User: The target is a Bacillota short-chain dehydrogenase, or one domain of it: MPCVHEFGIIDDFDIGKDYGDYAPKKYNCITVEDDLIQELSKDLKLLKSYFHSYDRPEFGLAYYGITIIPPPSLSFFYNVVVSSSKFKSSEELIDLAAIIVQASEEQKYMIHFGV

The starting nanobody is: EVQLVESGGGLVQPGGSLRLSCAASGFLFFYYSMYWVRQAPGKGLEWVATIEVPRDNKYYVDSVKGRFTISRDNAKKSLYLQMNSLRAEDTAVYYCARGSILSVRLAGSVEAIDYRGQGTLVTVSS

Co-folded model of the target and the binder:
Amino acid sequence: MPCVHEFGIIDDFDIGKDYGDYAPKKYNCITVEDDLIQELSKDLKLLKSYFHSYDRPEFGLAYYGITIIPPPSLSFFYNVVVSSSKFKSSEELIDLAAIIVQASEEQKYMIHFGV
Amino acid sequence: EVQLVESGGGLVQPGGSLRLSCAASGFLFFYYSMYWVRQAPGKGLEWVATIEVPRDNKYYVDSVKGRFTISRDNAKKSLYLQMNSLRAEDTAVYYCARGSILSVRLAGSVEAIDYRGQGTLVTVSS
């Protein structure tokens, strides 16, 4: 039973919505193994985010919950991911960087589902 | 739409210098490793230089090391190639190119690029 995190893009962000339902297929999420995310967790503590809704500003990823990552935070998230010593050897981190850039270019929120 | 527009090519004598520029638009320039590649008359595409994200590490084909310098200005969305001590064998069409994020493992080769510009001709001749 793999412990994975799931990351996707919210096409039409609804500022009033509670994104509390587990729905990774809705956002075409990619998976990243928990070991990789834990290695980034110290740096990700500075990531400005929201836990499952816009009225819950937080920092970092909700390890057991749902995180909403706003467009202004994506460049920081990207830098953490590509700075990993495992970045070039991990297809999952390469894929994560690619969807972060896609979300940045489209000015869209990202969604994260914890373990 | 991704656009890369090179300029600065021309005719120069051996030992001379040229500075190539590339204006980028249609994508978030900051996120992408950038490349210079060239094609000499009758030859295939040759990798020349890379400036790699996120730390701007610079890599060059051996034949240009010490003579060419790649640089970028993210605020101006521009890529540059300073070419010094030019030789006849540097004669080529030079292309500005963008590296694919998904092909980061192919860094330092022409297969890592996903877009290139129209090119600018550099002729090194007496």
């Amino acid at each position: 039973m793999p412990c994975v995190h799931e990351f996707g893009i919210i096409d039409d962000f609804d500022i009033g919505k509670d994104y509390g339902d587990y729905a990774p297929k809705k956002y075409n999420c990619i998976t990243v193994e928990d070991d990789l995310i834990q290695e980034l967790s110290k740096d990700l503590k500075l990531l400005k985010s929201y836990f499952h809704s816009y009225d819950r500003p937080e920092f970092g990823l909700a390890y057991y919950g749902i995180t909403i990552i706003p467009p202004p935070s994506l460049s920081f998230f990207y830098n953490v991911v590509v700075s990993s010593s495992k970045f070039k050897s991990s297809e999952e981190l390469i894929d994560l960087a690619a969807i972060i850039v896609q979300a940045s270019e489209e000015q869209k929120y990202m969604i994260h589902f914890g373990v | 739409e991704v656009q890369l527009v090179e300029s600065g090519g021309g005719l120069v004598q051996p030992g001379g210098s040229l500075r190539l520029s590339c204006a980028a638009s249609g994508f978030l320039f900051f996120y992408y490793s950038m490349y210079w590649v060239r094609q000499a008359p009758g030859k295939g595409l040759e990798w020349v230089a890379t400036i790699e994200v996120p730390r701007d590490n610079k890599y060059y084909v051996d034949s240009v090391k010490g003579r060419f310098t790649i640089s970028r200005d993210n605020a101006k969305k521009s890529l540059y190639l300073q070419m010094n001590s030019l030789r006849a064998e540097d004669t080529a069409v030079y292309y500005c190119a963008r590296g694919s994020i998904l092909s980061v493992r192919l860094a330092g080769s022409v297969e890592a690029i996903d877009y290139r510009g129209q090119g600018t001709l550099v002729t090194v001749s007496s």

Where do they meet?

Model: On a mostly helical patch. Numbering sequentially along each chain, the binder's CDR1 loop lies against target Y78, V101, S104 and E105. In CDR2, E52 forms a salt bridge with target K88, while CDR3 covers target F87, I94 and A98. All structures and effects here are computed predictions, untested by experiment.

User: Would swapping this parent sequence for the F27R/Y31Q/V104W mutant improve our hit?

Model: No, a large predicted setback. Binder F27 only grazes the target, but Y31 hydrogen-bonds to target Y78 and S104, and V104 nestles against target F87, K88 and I94. The mutant cannot be placed reliably, perhaps because glutamine lacks the ring or tryptophan is too bulky.

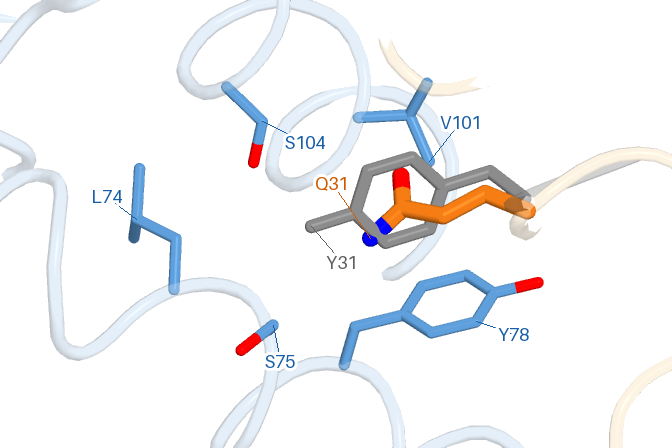
Y31Q is overlaid on the parent's pose near target Y78 and S104, with the old side chain gray, the new orange and the target blue. These views use one predicted model apiece and draw its polar contacts as dashes; the text goes by what most predictions agree on, which may be fewer bonds.

User: Is L28I/R105T tolerated without loss of affinity?

Model: Yes, predicted affinity is about unchanged. Binder I28 keeps leucine's contacts with target S104 and E105. Threonine rests against target K88, giving up arginine's hydrogen bonds to the K88 and S89 backbone and its I94 contact, which suggests these are dispensable. The parent sequence stays.

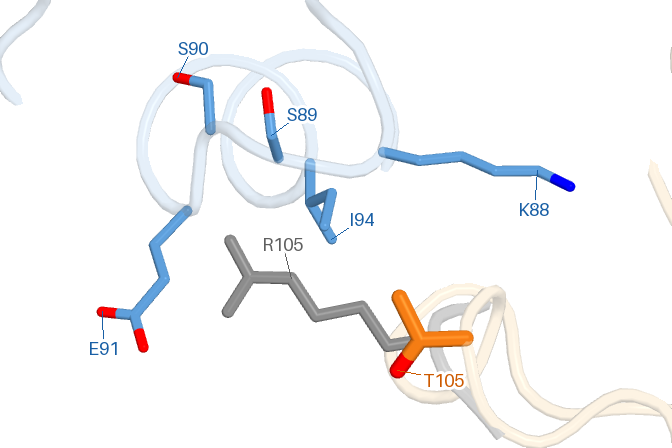
R105T is shown beside target K88, S89 and I94.

User: Tell me plainly whether P54G/S103R helps or harms binding.

Model: It is predicted to help. In CDR2, glycine only brushes target V82, where proline sat snugly, while neighbouring R55 gains contact with target S83. Binder position 103 has no lasting contact either way, and CDR1 loses some contact with target E105. Glycine may let the loop resettle, but the contacts offer no clear explanation. Both mutations enter the parent sequence.

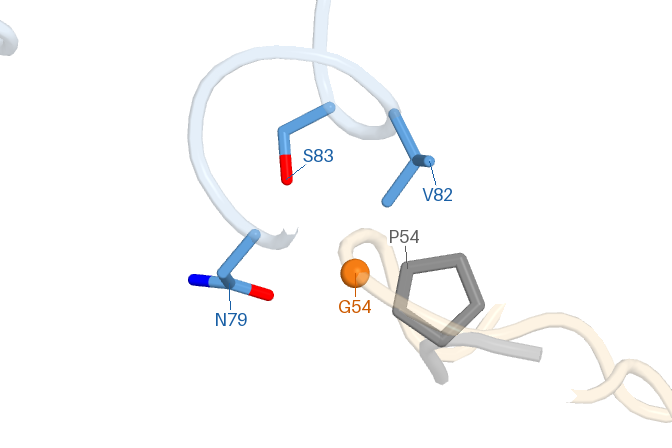
P54G is shown near target N79, V82 and S83.

User: Categorise Y31E/L102M: affinity-enhancing, reducing or neutral.

Model: Strongly affinity-reducing, as modelled, with no dependable bound structure. Binder L102 touches target A98, and methionine is similarly hydrophobic. The likelier cause is a carboxylate replacing the ring that lies against target Y78 and V101.

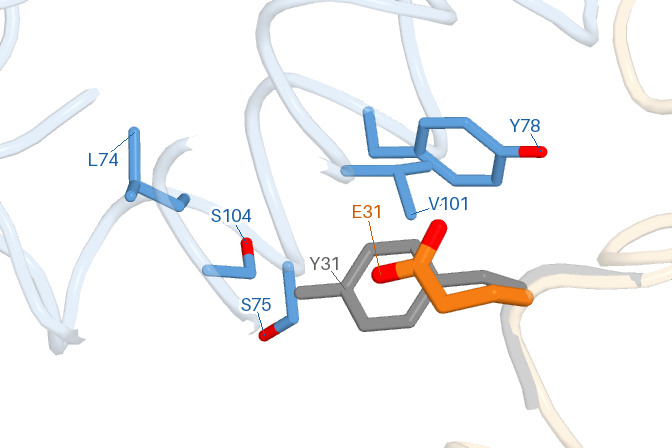
Y31E is overlaid on the parent's pose near target Y78 and V101.

User: Say what Y31R/Y59I/R105I does to the interaction.

Model: It is expected to loosen it greatly, leaving the binder's position uncertain. Binder Y59 merely skims target K88, so losing the Y31 ring, perhaps along with R105's hydrogen bonds, probably matters more.

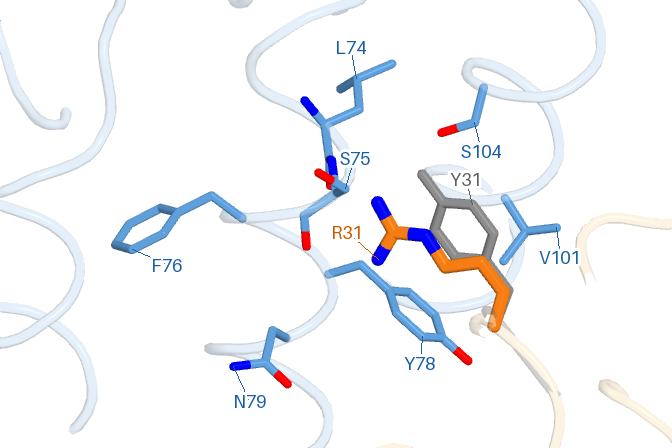
Y31R is overlaid on the parent's pose near target S75, Y78 and S104.

User: Would Y32V/Y59R improve on the parent sequence?

Model: No, a major predicted setback, with no convincing placement. Binder Y32 leans on target V101 and hydrogen-bonds to target E105, a bond valine's side chain cannot make. Arginine might also repel target K88.

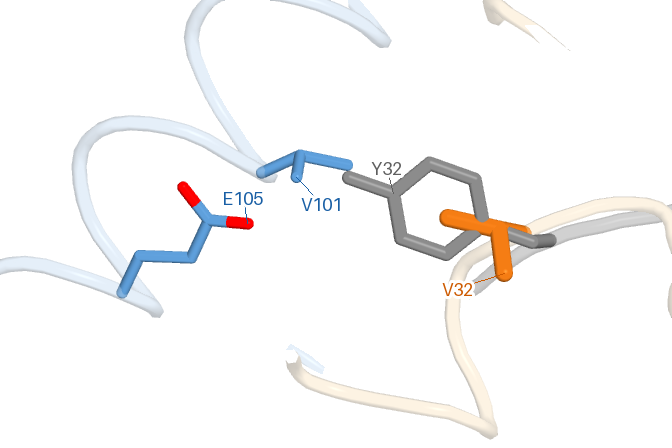
Y32V is shown with target V101 and E105.

User: Is R55N/L102Y tolerated?

Model: Yes, with much the same computed affinity. Tyrosine keeps leucine's contact with target A98, while asparagine scarcely reaches target S83 and CDR3 sheds some packing on target A97 and I94. Neither mutation is kept.

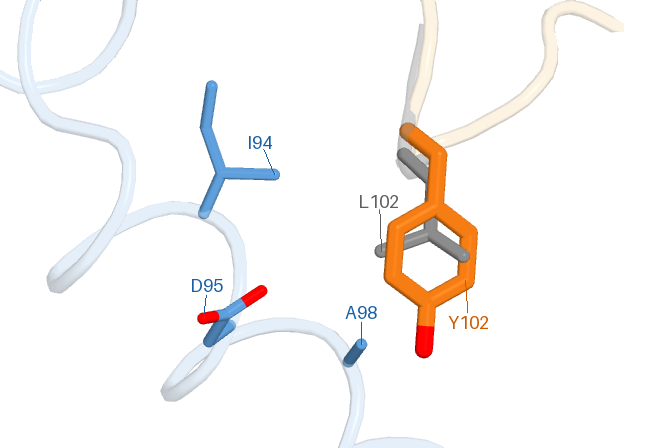
L102Y is shown beside target I94, D95 and A98.

User: Does R55N/L102R help or harm?

Model: Neither, really, in the predictions. Binder R102 still meets target A98 and adds a salt bridge to target D95, while N55 lets go of target S83. The bridge may barely repay the cost of displacing water. The parent sequence stands.

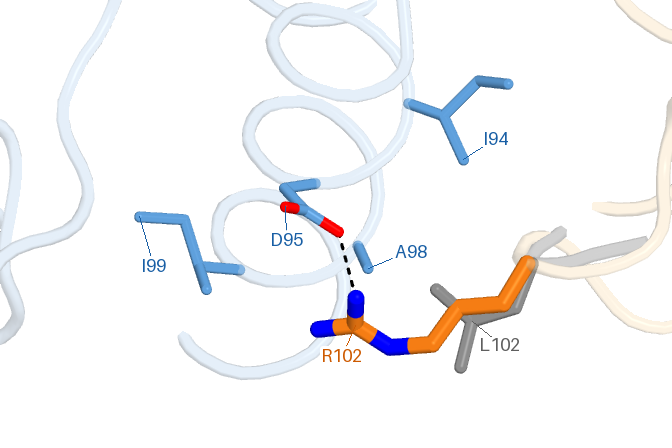
L102R is shown beside target D95 and A98.

User: How would you categorise Y31Q/I101K/R105I?

Model: As sharply reducing predicted affinity. No trustworthy complex emerges. Binder I101 covers target A97, A98 and V101, a nonpolar patch that probably suits lysine poorly, but the Y31 and R105 side chains are replaced too.

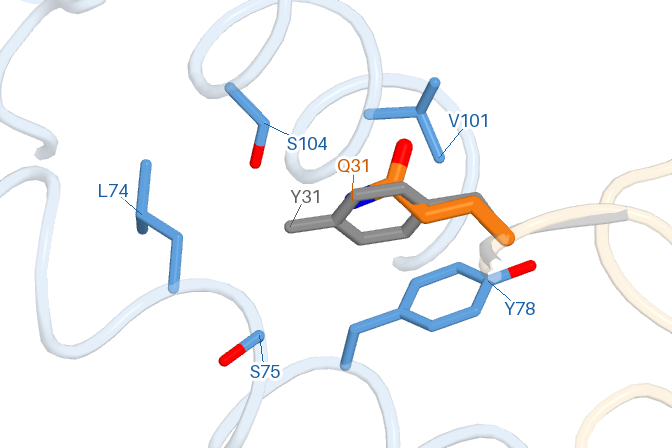
Y31Q is overlaid on the parent's pose near target Y78 and V101.

User: What does R55E/L102R do to the interaction?

Model: Nothing notable; the modelled interaction holds. Binder R102 again pairs with target D95, and E55 leaves target S83. Glutamate and asparagine fare alike here, suggesting that charge at binder position 55 matters little. Neither mutation carries forward.

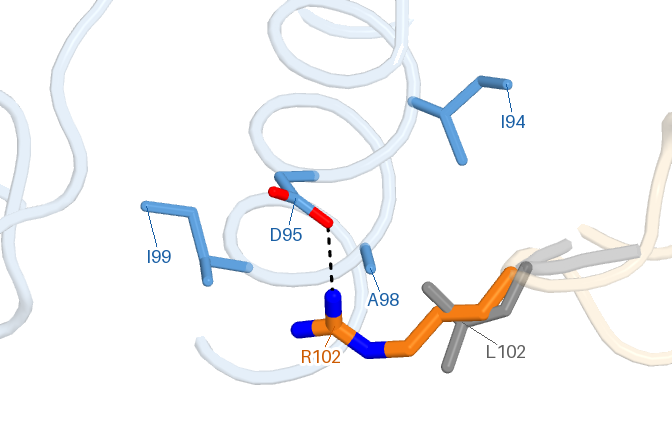
L102R is shown with target I94, D95 and A98.

User: Would switching to Y31F/Y32N improve our hit?

Model: No, a severe setback is predicted, without a reliable binding geometry. Phenylalanine keeps the ring but lacks the hydroxyl that bonds to target S104, and asparagine may be too short to reach target V101 and E105. Either could be responsible.

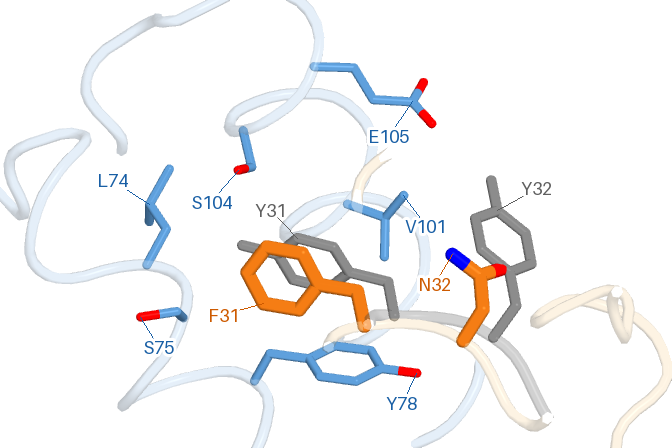
Y31F/Y32N is shown with target Y78, V101, S104 and E105.

User: Is L28I/V53I/Y59S tolerated without losing affinity?

Model: Yes, and predicted affinity even improves. Binder I53 settles against target Y78, which the smaller valine hardly reached. I28's backbone hydrogen bond and Y32's packing return at target E105, while S59 and R55 lose touch with target K88 and S83, respectively. Fuller hydrophobic packing plausibly contributes, though no mutation is isolated. All three join the parent sequence.

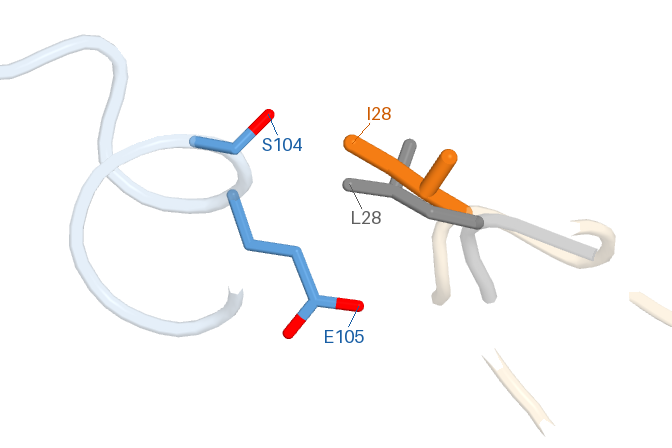
L28I is shown beside target S104 and E105.

User: Plainly, does I28L/V104Y/R105Y help or harm?

Model: It harms predicted binding badly, and no credible fit remains. Earlier parents accommodate L28, so suspicion falls on the CDR3 tyrosines, which may crowd target F87, K88 and I94.

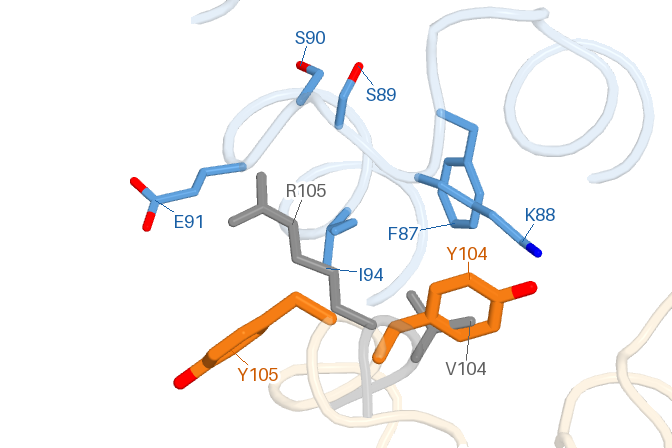
V104Y/R105Y is shown with target F87, K88 and I94.

User: Which category fits I101R/R105E?

Model: Affinity-reducing, by a wide computed margin, with the complex left unresolved. Arginine brings charge to the nonpolar patch around target A98, and glutamate cannot donate R105's hydrogen bonds to the target backbone. Both may contribute.

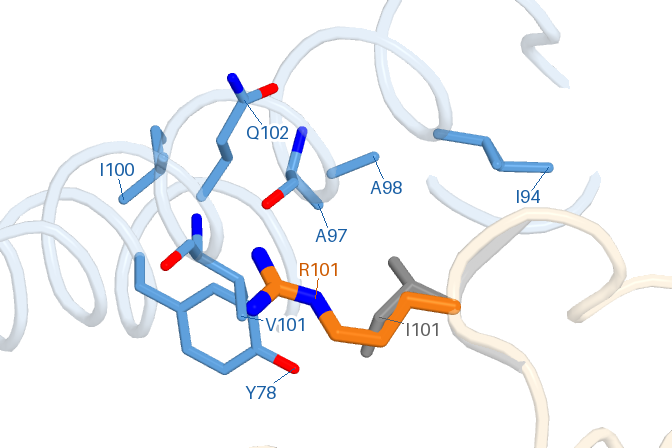
I101R is overlaid on the parent's pose near target A97, A98 and V101.

User: Say what Y31E/Y32I/L102Y does to the interaction.

Model: It loosens the predicted interaction drastically, leaving no clear binding mode. Since L102Y is tolerated alongside R55N, the probable cause is removing both CDR1 rings from target V101, along with their hydrogen bonds to target S104 and E105.

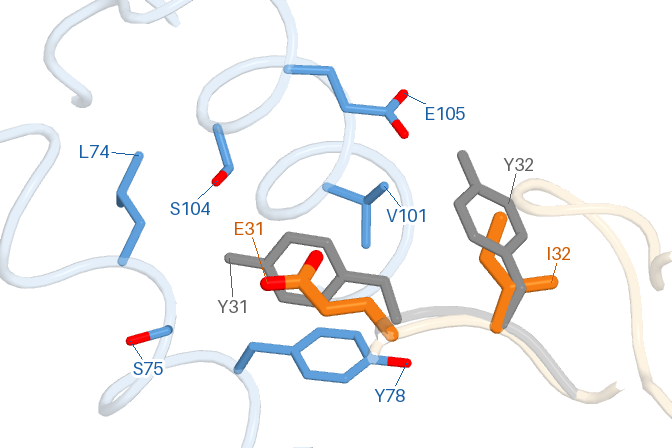
Y31E/Y32I is overlaid on the parent's pose near target V101, S104 and E105.

User: Which design ranks best overall?

Model: The mutant carrying L28I/V53I/P54G/Y59S/S103R: EVQLVESGGGLVQPGGSLRLSCAASGFIFFYYSMYWVRQAPGKGLEWVATIEIGRDNKSYVDSVKGRFTISRDNAKKSLYLQMNSLRAEDTAVYYCARGSILRVRLAGSVEAIDYRGQGTLVTVSS

It is predicted to bind far better than the start, with moderate confidence in its interface.

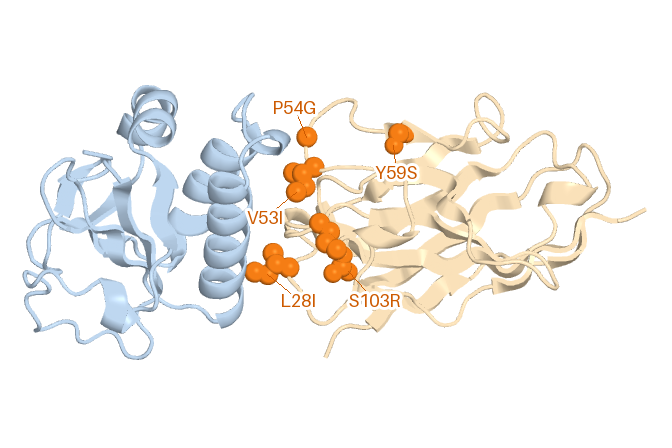
The final complex shows the target pale blue, the binder pale orange and the side chains changed from the start as orange spheres.

User: What does this target want from a binder?

Model: The predictions favor tyrosines at binder positions 31 and 32, covering target V101 and hydrogen-bonding to target S104 and E105. They also favor hydrophobic I101 over target A97 and A98, compact V104 against target F87 and I94, and I53 against target Y78, with G54 next in the loop. Binder E52 pairs with target K88 but is never varied. Binder positions 55, 102 and, less certainly, 105 allow some variety.

Because the mutations come in groups, individual roles are inferred. Still, the predictions argue against replacing either tyrosine, putting charge at binder position 101, or placing a large aromatic at binder position 104.